# A minibinder against a helical surface of a predicted aconitase subunit

The binder covers a mostly helical surface on predicted aconitase subunit 2 from Salinicoccus qingdaonensis, where hydrophobic side chains lie among several glutamates. The target sequence shown may be a single domain of the protein.

Target: MVMNMNRMTCEKSFKGKTIVEGRAEGKAITSNMPLSFWGGFDPSEGKVIDRYHDLYDVDVKGKIMVLPEGRGSCTGSVVLLEAILSENGPNGIILKAADEIITLGGIVADEIFTEGIPVVVLDDEDFSHLINAEYINISDNDVTVHFMEGDQDD

Starting binder: GMTLREFFEEGLEEAAERFGDDESYEDVYEDFKKSLDDFLDENGYSEEEKEIAYKKFEVLMNYLAFRYIKARQ

Structure prediction before any mutation:
């Protein structure tokens, strides 16, 4: 499991821009590919169903989802909202860009239904450090990342 | 006064009740939209803030359509 890797991992912390406040932690599921929640994600199973996405068939429940941005139809906000409200969504989301789709879905879950998850945006350089993340802790705008490094960082 | 967050929370409760009483989606949508229009005008929100509020409203109403109008997909 992910906890075992912390004995051999590095830890780094970043300050992001908070879109939705909150605290969450979990295994990281990371991708450099944008995801369309409409057509690419199944909120009833909590799984990525876009066969061309590198997270295809990954279950997001209980994890921290790291994506550069959402894409596709604005209906994707509703799909993400449904996943969050049915407890089939991720514990938190980290983005490189505050796309309208994910931000609206997250904001509505938090502000209207009071069942939000933290959503944080990191700049390009900081985001690049998360691609190898094994485990992530989000506390409002503070992101702490655990990852494996075979020898040294550089 | 009432915050926009409180406005949406109360509006959500009312909309859910009206859907539970089998009122049409269009009637609930139009009444809620008019209430939002009035609320934003009365409380001095900027045009940017209003634009964001309307986007939140559309996401909320699309979600309610799926949950309460018995849409199956």
């Amino acid at each position: 499991m992910v906890m075992n890797m912390n004995r051999m991992t590095c830890e780094k912390s970043f300050k992001g821009k908070t879109i939705v406040e909150g605290r969450a932690e979990g295994k990281a599921i990371t991708s450099n590919m944008p995801l369309s929640f409409w057509g690419g994600f199944d909120p009833s199973e909590g799984k990525v169903i876009d066969r061309y996405h590198d997270l295809y068939d990954v279950d997001v429940k209980g994890k921290i989802m790291v994506l550069p941005e959402g894409r596709g139809s604005c209906t994707g906000s509703v799909v993400l909202l449904e996943a969050i409200l049915s407890e089939n969504g991720p514990n938190g989301i980290i983005l490189k860009a505050a796309d309208e789709i994910i931000t609206l879905g997250g904001i509505v879950a938090d502000e209207i239904f009071t069942e939000g998850i933290p959503v944080v945006v990191l700049d390009d350089e900081d985001f690049s450090h998360l691609i190898n993340a094994e485990y992530i802790n989000i506390s409002d705008n503070d992101v702490t990342v655990h990852f494996m490094e075979g020898d040294q960082d550089d | 006064g009432m915050t926009l967050r409180e406005f949406f929370e109360e509006g959500l409760e009312e909309a859910a009740e009206r859907f539970g009483d089998d009122e049409s989606y269009e009637d609930v949508y139009e009444d809620f939209k008019k209430s939002l229009d009035d609320f934003l005008d009365e409380n001095g929100y900027s045009e940017e803030e209003k634009e964001i509020a309307y986007k939140k409203f559309e996401v909320l109403m699309n979600y309610l359509a799926f949950r309460y109008i018995k849409a199956r997909q």

The binder has 73 residues, and every residue named below from T75 upward belongs to the target. Binder helix 1 places R5, F8 and L12 against the target's E111, I112 and F113. On helix 3, V59, L60 and Y63 meet largely hydrophobic surface, while K55, K56 and R67 form salt bridges with E100, E111 and E82, respectively.

All structures and outcomes here come from computational prediction and assessment of the interface, not from measurement. Each design is made from and compared with the parent, the best design up to that point.

## Helix 1 and the charged edge of helix 3

L12->F + R67->Q underperforms the starting design in silico. L12 lies against the target's I112 and F113, whereas the bulkier phenylalanine keeps only F113. Glutamine at 67 trades the salt bridge with E82 for a hydrogen bond. Either change could account for the decline.

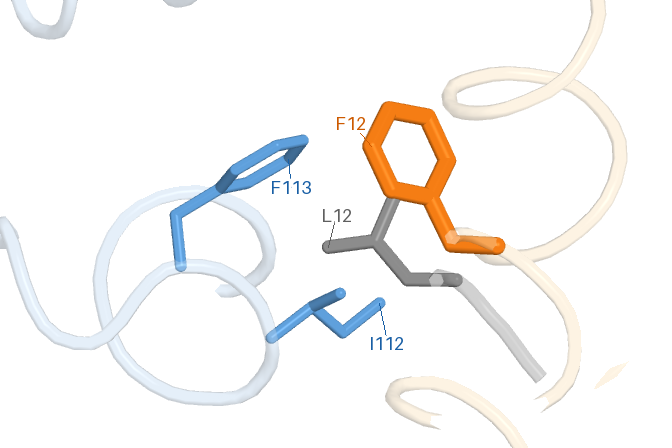
L12->F beside the target's I112 and F113, with the old side chain in gray, the new one in orange and target residues in blue. In every panel, a dashed line is a polar contact in that particular model; only those that persist from model to model count as bonds in the text.

E17->Q + K56->M + F66->I underperforms by a wide margin. Position 17 stays clear of the target, and I66 only grazes V78. Methionine at 56 touches V108 and I112 but gives up the lysine's contact with I107 and its salt bridge with E111, making it the likeliest cause.

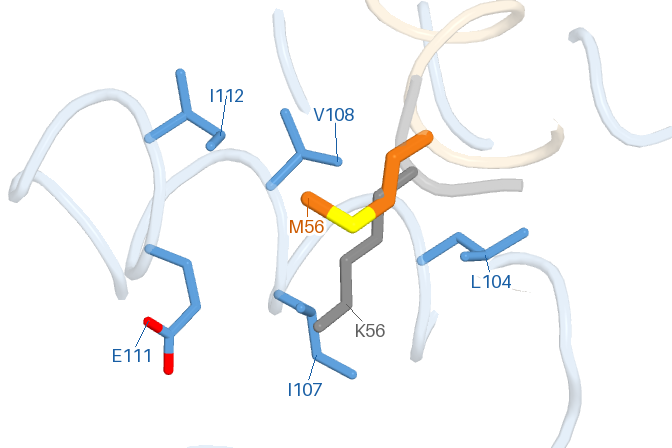
K56->M with the target's L104, I107, V108, E111 and I112.

With F8->L + D22->G + R67->Q, the design underperforms the parent. L8 still meets the target's I112, loop position 22 makes no lasting contact, and Q67 hydrogen-bonds to E82. Elsewhere, K70 pairs with E82 and L60 reaches V108, but L12 loses I112, K56 loses I107 and V59 loses S77. The smaller residue at 8 may let the surrounding packing shift.

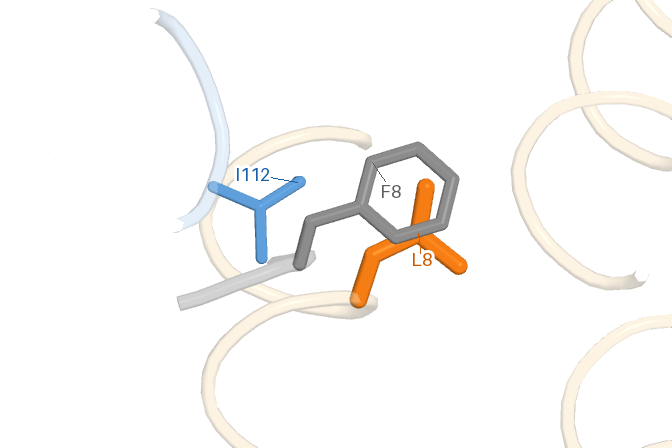
F8->L next to the target's I112.

## The two-helix face over E100 to F113

L12->N + K55->H + K56->R underperforms heavily in silico, and the binder can no longer be placed reliably on the target. Asparagine puts a short polar group where leucine covered I112 and F113. Histidine, mostly neutral, is a poor substitute for the lysine paired with E100, while arginine keeps the charge near E111 but changes its shape. Their separate effects are unknown.

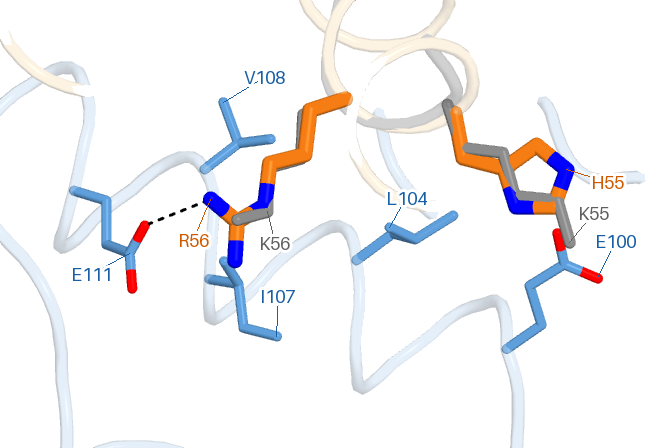
K56->R and K55->H with the target's E100, L104, I107, V108 and E111.

F8->I + V59->T also falls far below the parent, with no dependable model of the complex. In the parent, F8 rests on the target's I112 and V59 on S77, L104 and V108. Losing the aromatic ring and bringing a hydroxyl into a mostly nonpolar site could each disturb the fit.

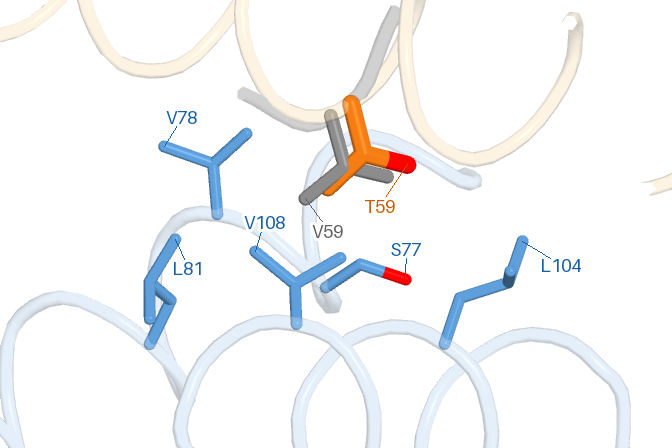
V59->T among the target's S77, V78, L81, L104 and V108.

For Y63->F + R67->Y, the result is severe underperformance and an uncertain binding mode. The parent's Y63 spans the target's V78, L81, E82, L85 and F113, and R67 pairs with E82. The mutations remove a hydroxyl and a positive charge near that glutamate, which may leave it poorly accommodated.

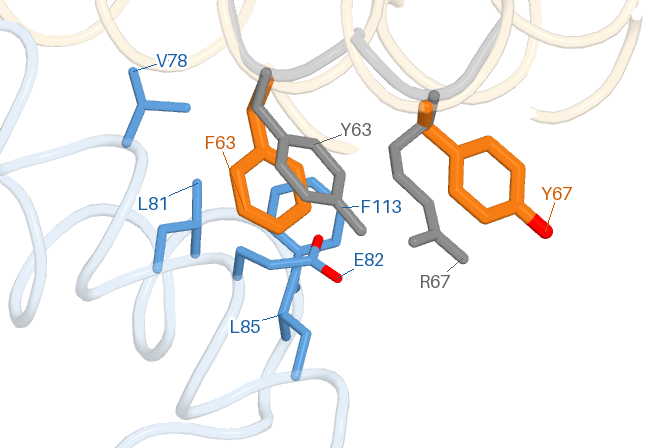
Y63->F and R67->Y, laid onto the parent's pose, with the target's V78, L81, E82, L85 and F113.

R5->F + E9->K + L60->F underperforms sharply, again without a trustworthy placement. R5 had rested on the target's E111, E9 had only skimmed the surface, and L60 had covered I112 and F113. A ring at 60 may crowd that patch, though the other mutations could contribute.

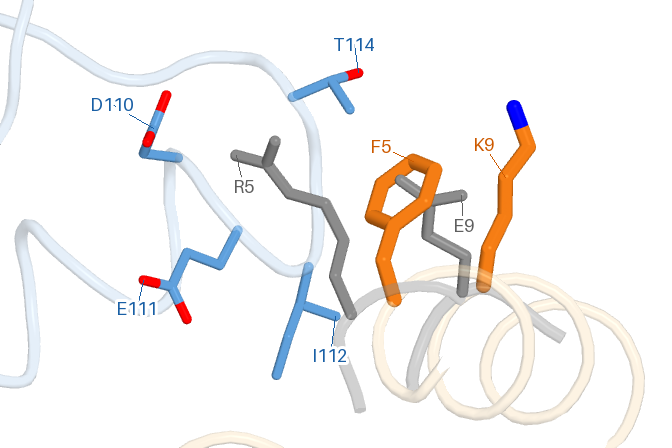
R5->F and E9->K near the target's D110, E111, I112 and T114.

## The rims near E111 and V78

E9->Q + N62->E strongly outperforms the parent in silico and becomes the new parent. Both original residues made only marginal contact. Q9 now hydrogen-bonds to the backbone of the target's E111 and lies against I112, while E62 hydrogen-bonds to T75 and packs against V78. Glutamine supplies a donor that glutamate lacks and removes a negative charge from an acidic neighborhood, and glutamate reaches farther than asparagine. Both plausibly contribute.

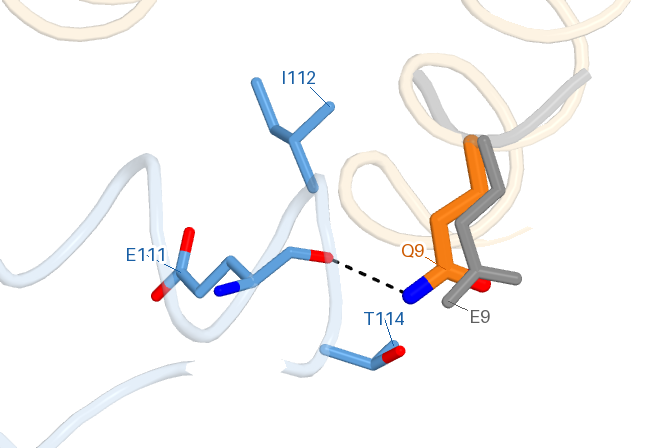
E9->Q with the target's E111, I112 and T114.

Q9->D + E62->D greatly underperforms this new parent. Both hydrogen bonds disappear, and the aspartates merely brush the target's I112 and V78. Position 62 keeps its charge, so the lost contacts there point to insufficient reach. Position 9 becomes both shorter and acidic.

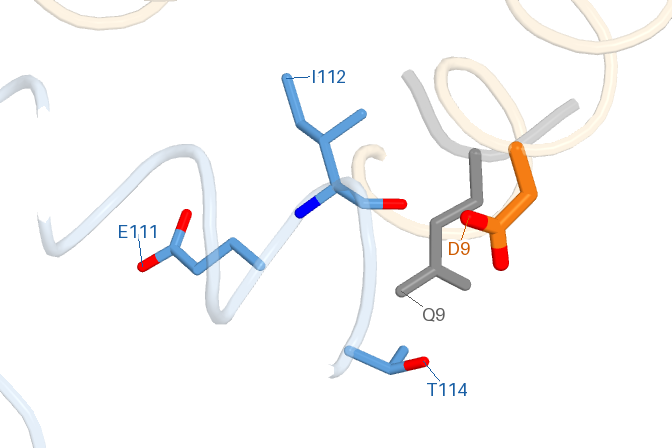
Q9->D beside the target's E111, I112 and T114.

E47->D + F66->I performs on a par with the parent, which is retained. Neither residue at 47 engages the target, and I66 adds just a glancing contact with V78 where phenylalanine had no steady one. This tolerance supports the idea that K56->M drove the earlier decline involving F66->I.

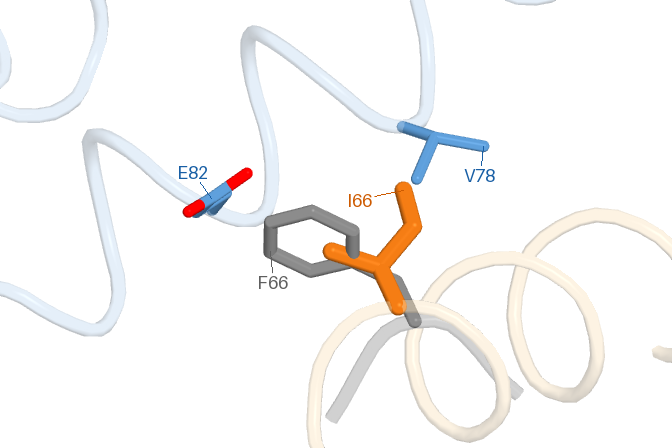
F66->I near the target's V78 and E82.

## The middle of helix 3

K56->Q + V59->I underperforms markedly in silico. Q56 preserves the packing on the target's I107 and V108 but cannot form the salt bridge with E111. I59 meets the same residues as valine: S77, L104 and V108. The missing charge is the visible difference, although the larger isoleucine may also strain the fit.

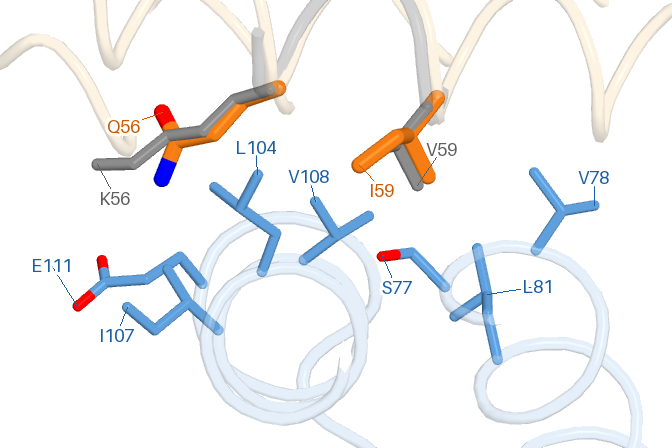
V59->I and K56->Q with the target's S77, V78, L81, L104, I107, V108 and E111.

The K56->S + L60->A design likewise underperforms by a large margin. Serine loses the salt bridge with the target's E111 and scarcely reaches I107 and V108, while alanine makes only slight contact with I112 and F113. The short side chains probably leave this hydrophobic surface poorly covered.

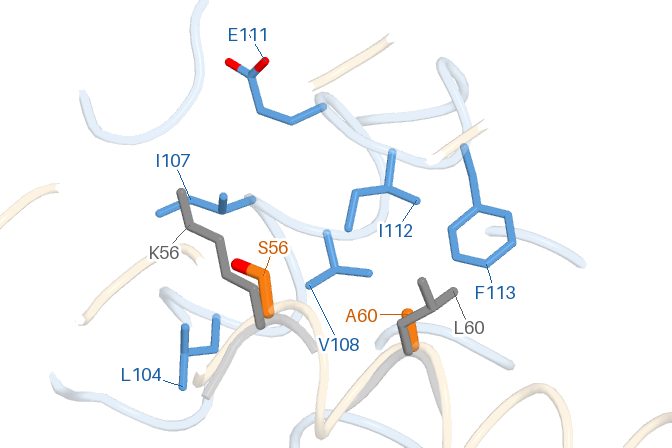
K56->S and L60->A with the target's L104, I107, V108, E111, I112 and F113.

K55->Y + V59->T underperforms the parent. Tyrosine stays on the target's L104 but loses E100 and its salt bridge, and threonine keeps L104 and V108 but loses S77. Y63 gains contact with V78, evidently too little to compensate. Because this complex is still modelled with threonine at 59, that residue does not by itself rule out a defined placement in this parent.

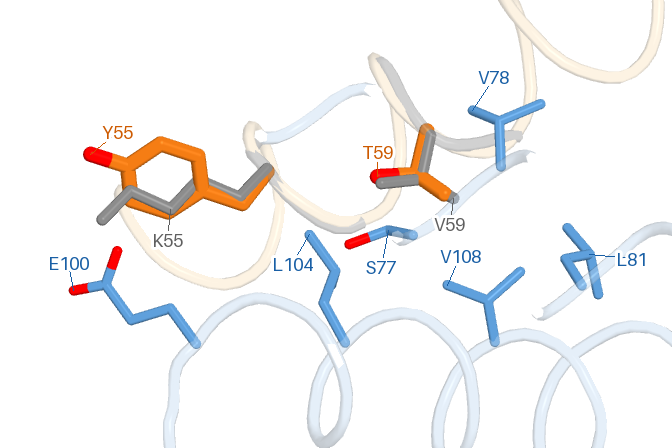
V59->T and K55->Y with the target's S77, V78, L81, E100, L104 and V108.

L60->E + F66->Y performs far worse than the parent and yields no reliable binding geometry. Position 66 had no steady target contact, so the stronger suspect is E60. It would place a carboxylate against the target's I112 and F113, where shedding water is costly.

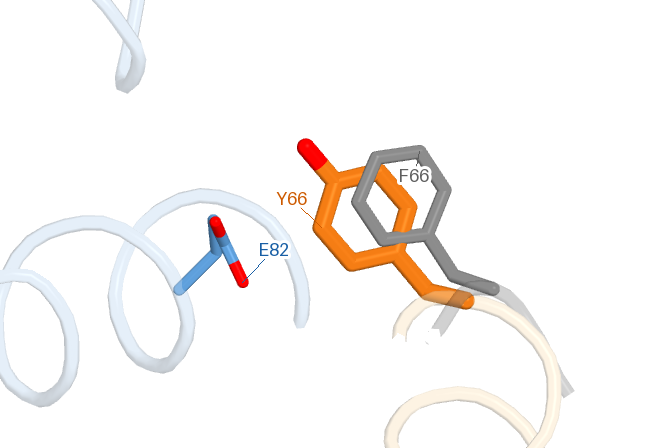
F66->Y, laid onto the parent's pose, near the target's E82.

## Around I112, F113 and V78

Q9->I + L12->R matches the parent in silico and is not carried forward. I9 keeps contact with the target's I112 but loses the backbone hydrogen bond to E111. R12 still covers I112 and F113 and adds a hydrogen bond to the I112 backbone. R5 also bonds to the E111 backbone, and Y63 gains V78. The gains may offset the loss, and position 12 evidently accepts a long, basic side chain.

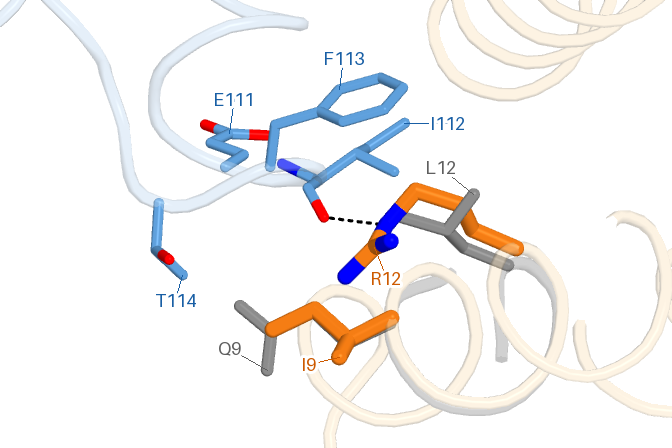
Q9->I and L12->R with the target's E111, I112, F113 and T114.

G20->A + F66->I leaves performance essentially unchanged, so the parent stands. Position 20 on helix 1 has no steady target contact with either residue, and I66 again just grazes V78. Alanine generally suits a helix better than glycine, but no benefit appears here.

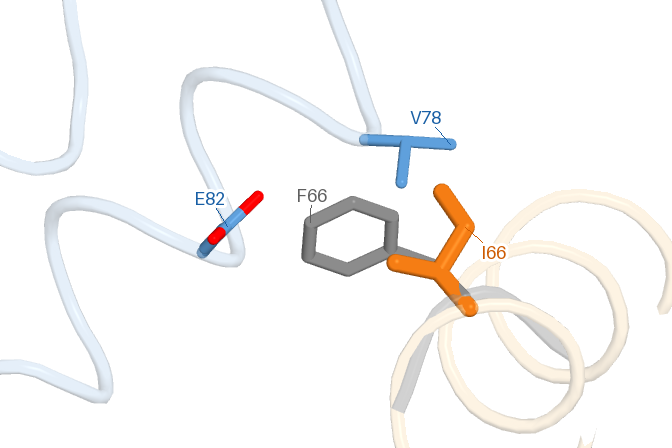
F66->I alongside the target's V78 and E82.

F8->I + L60->T substantially underperforms. I8 still touches the target's I112, but T60 retains only F113. L12 also loses I112, and K56 loses I107. New hydrogen bonds from R5 and Q9 to the backbone of E111 and I112, respectively, do not rescue the design, suggesting that they cannot replace the hydrophobic packing.

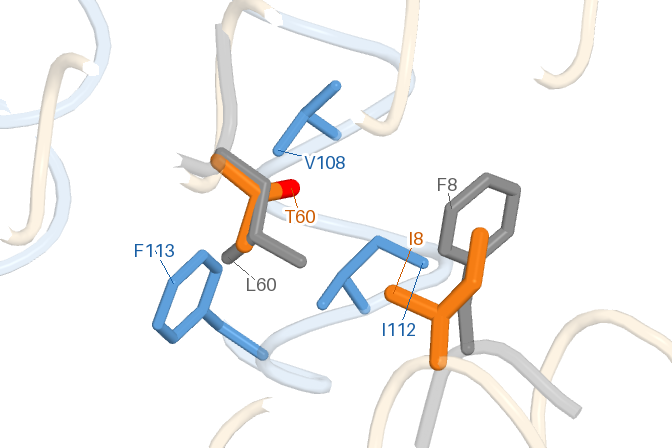
L60->T and F8->I with the target's V108, I112 and F113.

With L60->V + E62->Y + Y63->I, the design underperforms considerably in silico. V60 loses the target's F113, Y62 keeps V78 without the hydrogen bond to T75, and I63 exchanges L85 for V78. R67 picks up L85, but K55, K56 and V59 lose L104, I107 and S77, respectively. Helix 3 appears to sit less well along its length, and no single mutation can be blamed.

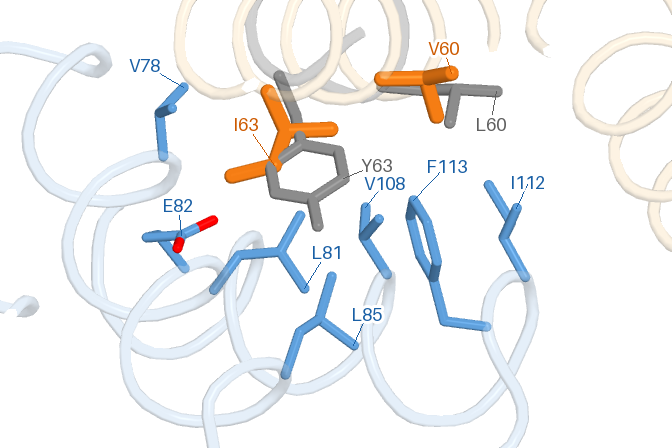
Y63->I and L60->V with the target's V78, L81, E82, L85, V108, I112 and F113.

L12->K + F66->I + R67->Q outperforms the parent in silico and replaces it. K12 covers the target's I112 and F113 as leucine did, I66 lightly touches V78 and E82, and V59 gains V78. R67 was only grazing E82 in this parent, so glutamine gives up little. Lysine may combine packing through its carbon chain with a charge suited to the acidic surroundings, but the contacts do not clearly explain the gain or assign it to one mutation.

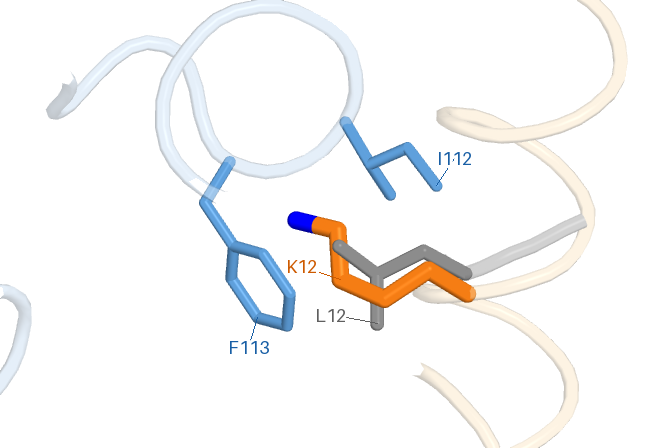
L12->K against the target's I112 and F113.

## The final interface

The best design carries E9->Q + L12->K + N62->E + F66->I + R67->Q. It far outperforms the starting binder in silico, and its interface is predicted with confidence.

Final binder: GMTLREFFQEGKEEAAERFGDDESYEDVYEDFKKSLDDFLDENGYSEEEKEIAYKKFEVLMEYLAIQYIKARQ

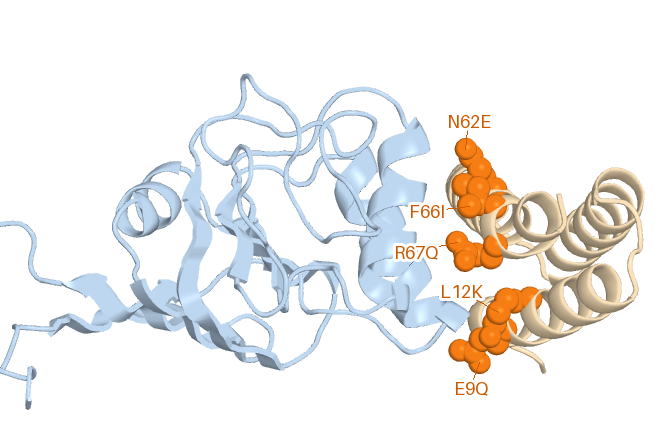
The whole final complex, with the target in pale blue, the binder in pale orange and side chains that differ from the start as orange spheres.

The predictions favor close hydrophobic coverage of the target's V108, I112 and F113 by binder F8, V59 and L60, with Y63 extending over L81, E82, L85 and F113. Every design that changes one of these residues underperforms, though always alongside other mutations. Leucine appears especially well matched at 60, where smaller, aromatic and polar replacements all accompany large declines. Lysines at 55 and 56 are also favored, pairing with E100 and E111 while packing on nearby hydrophobic residues.

At the rim, the models favor side chains with enough reach. Glutamine at 9 contacts I112 and the E111 backbone, next to R5 on E111. Glutamate at 62 lies against V78, although its hydrogen bond to T75 is absent from the final model. Position 12 accommodates leucine, lysine or arginine over I112 and F113, while isoleucine at 66 and glutamine at 67 are tolerated in the final design.

The predictions argue against aspartates at 9 and 62 together, against removing the lysine charges at 55 and 56, and against shrinking the central hydrophobic side chains or making them polar.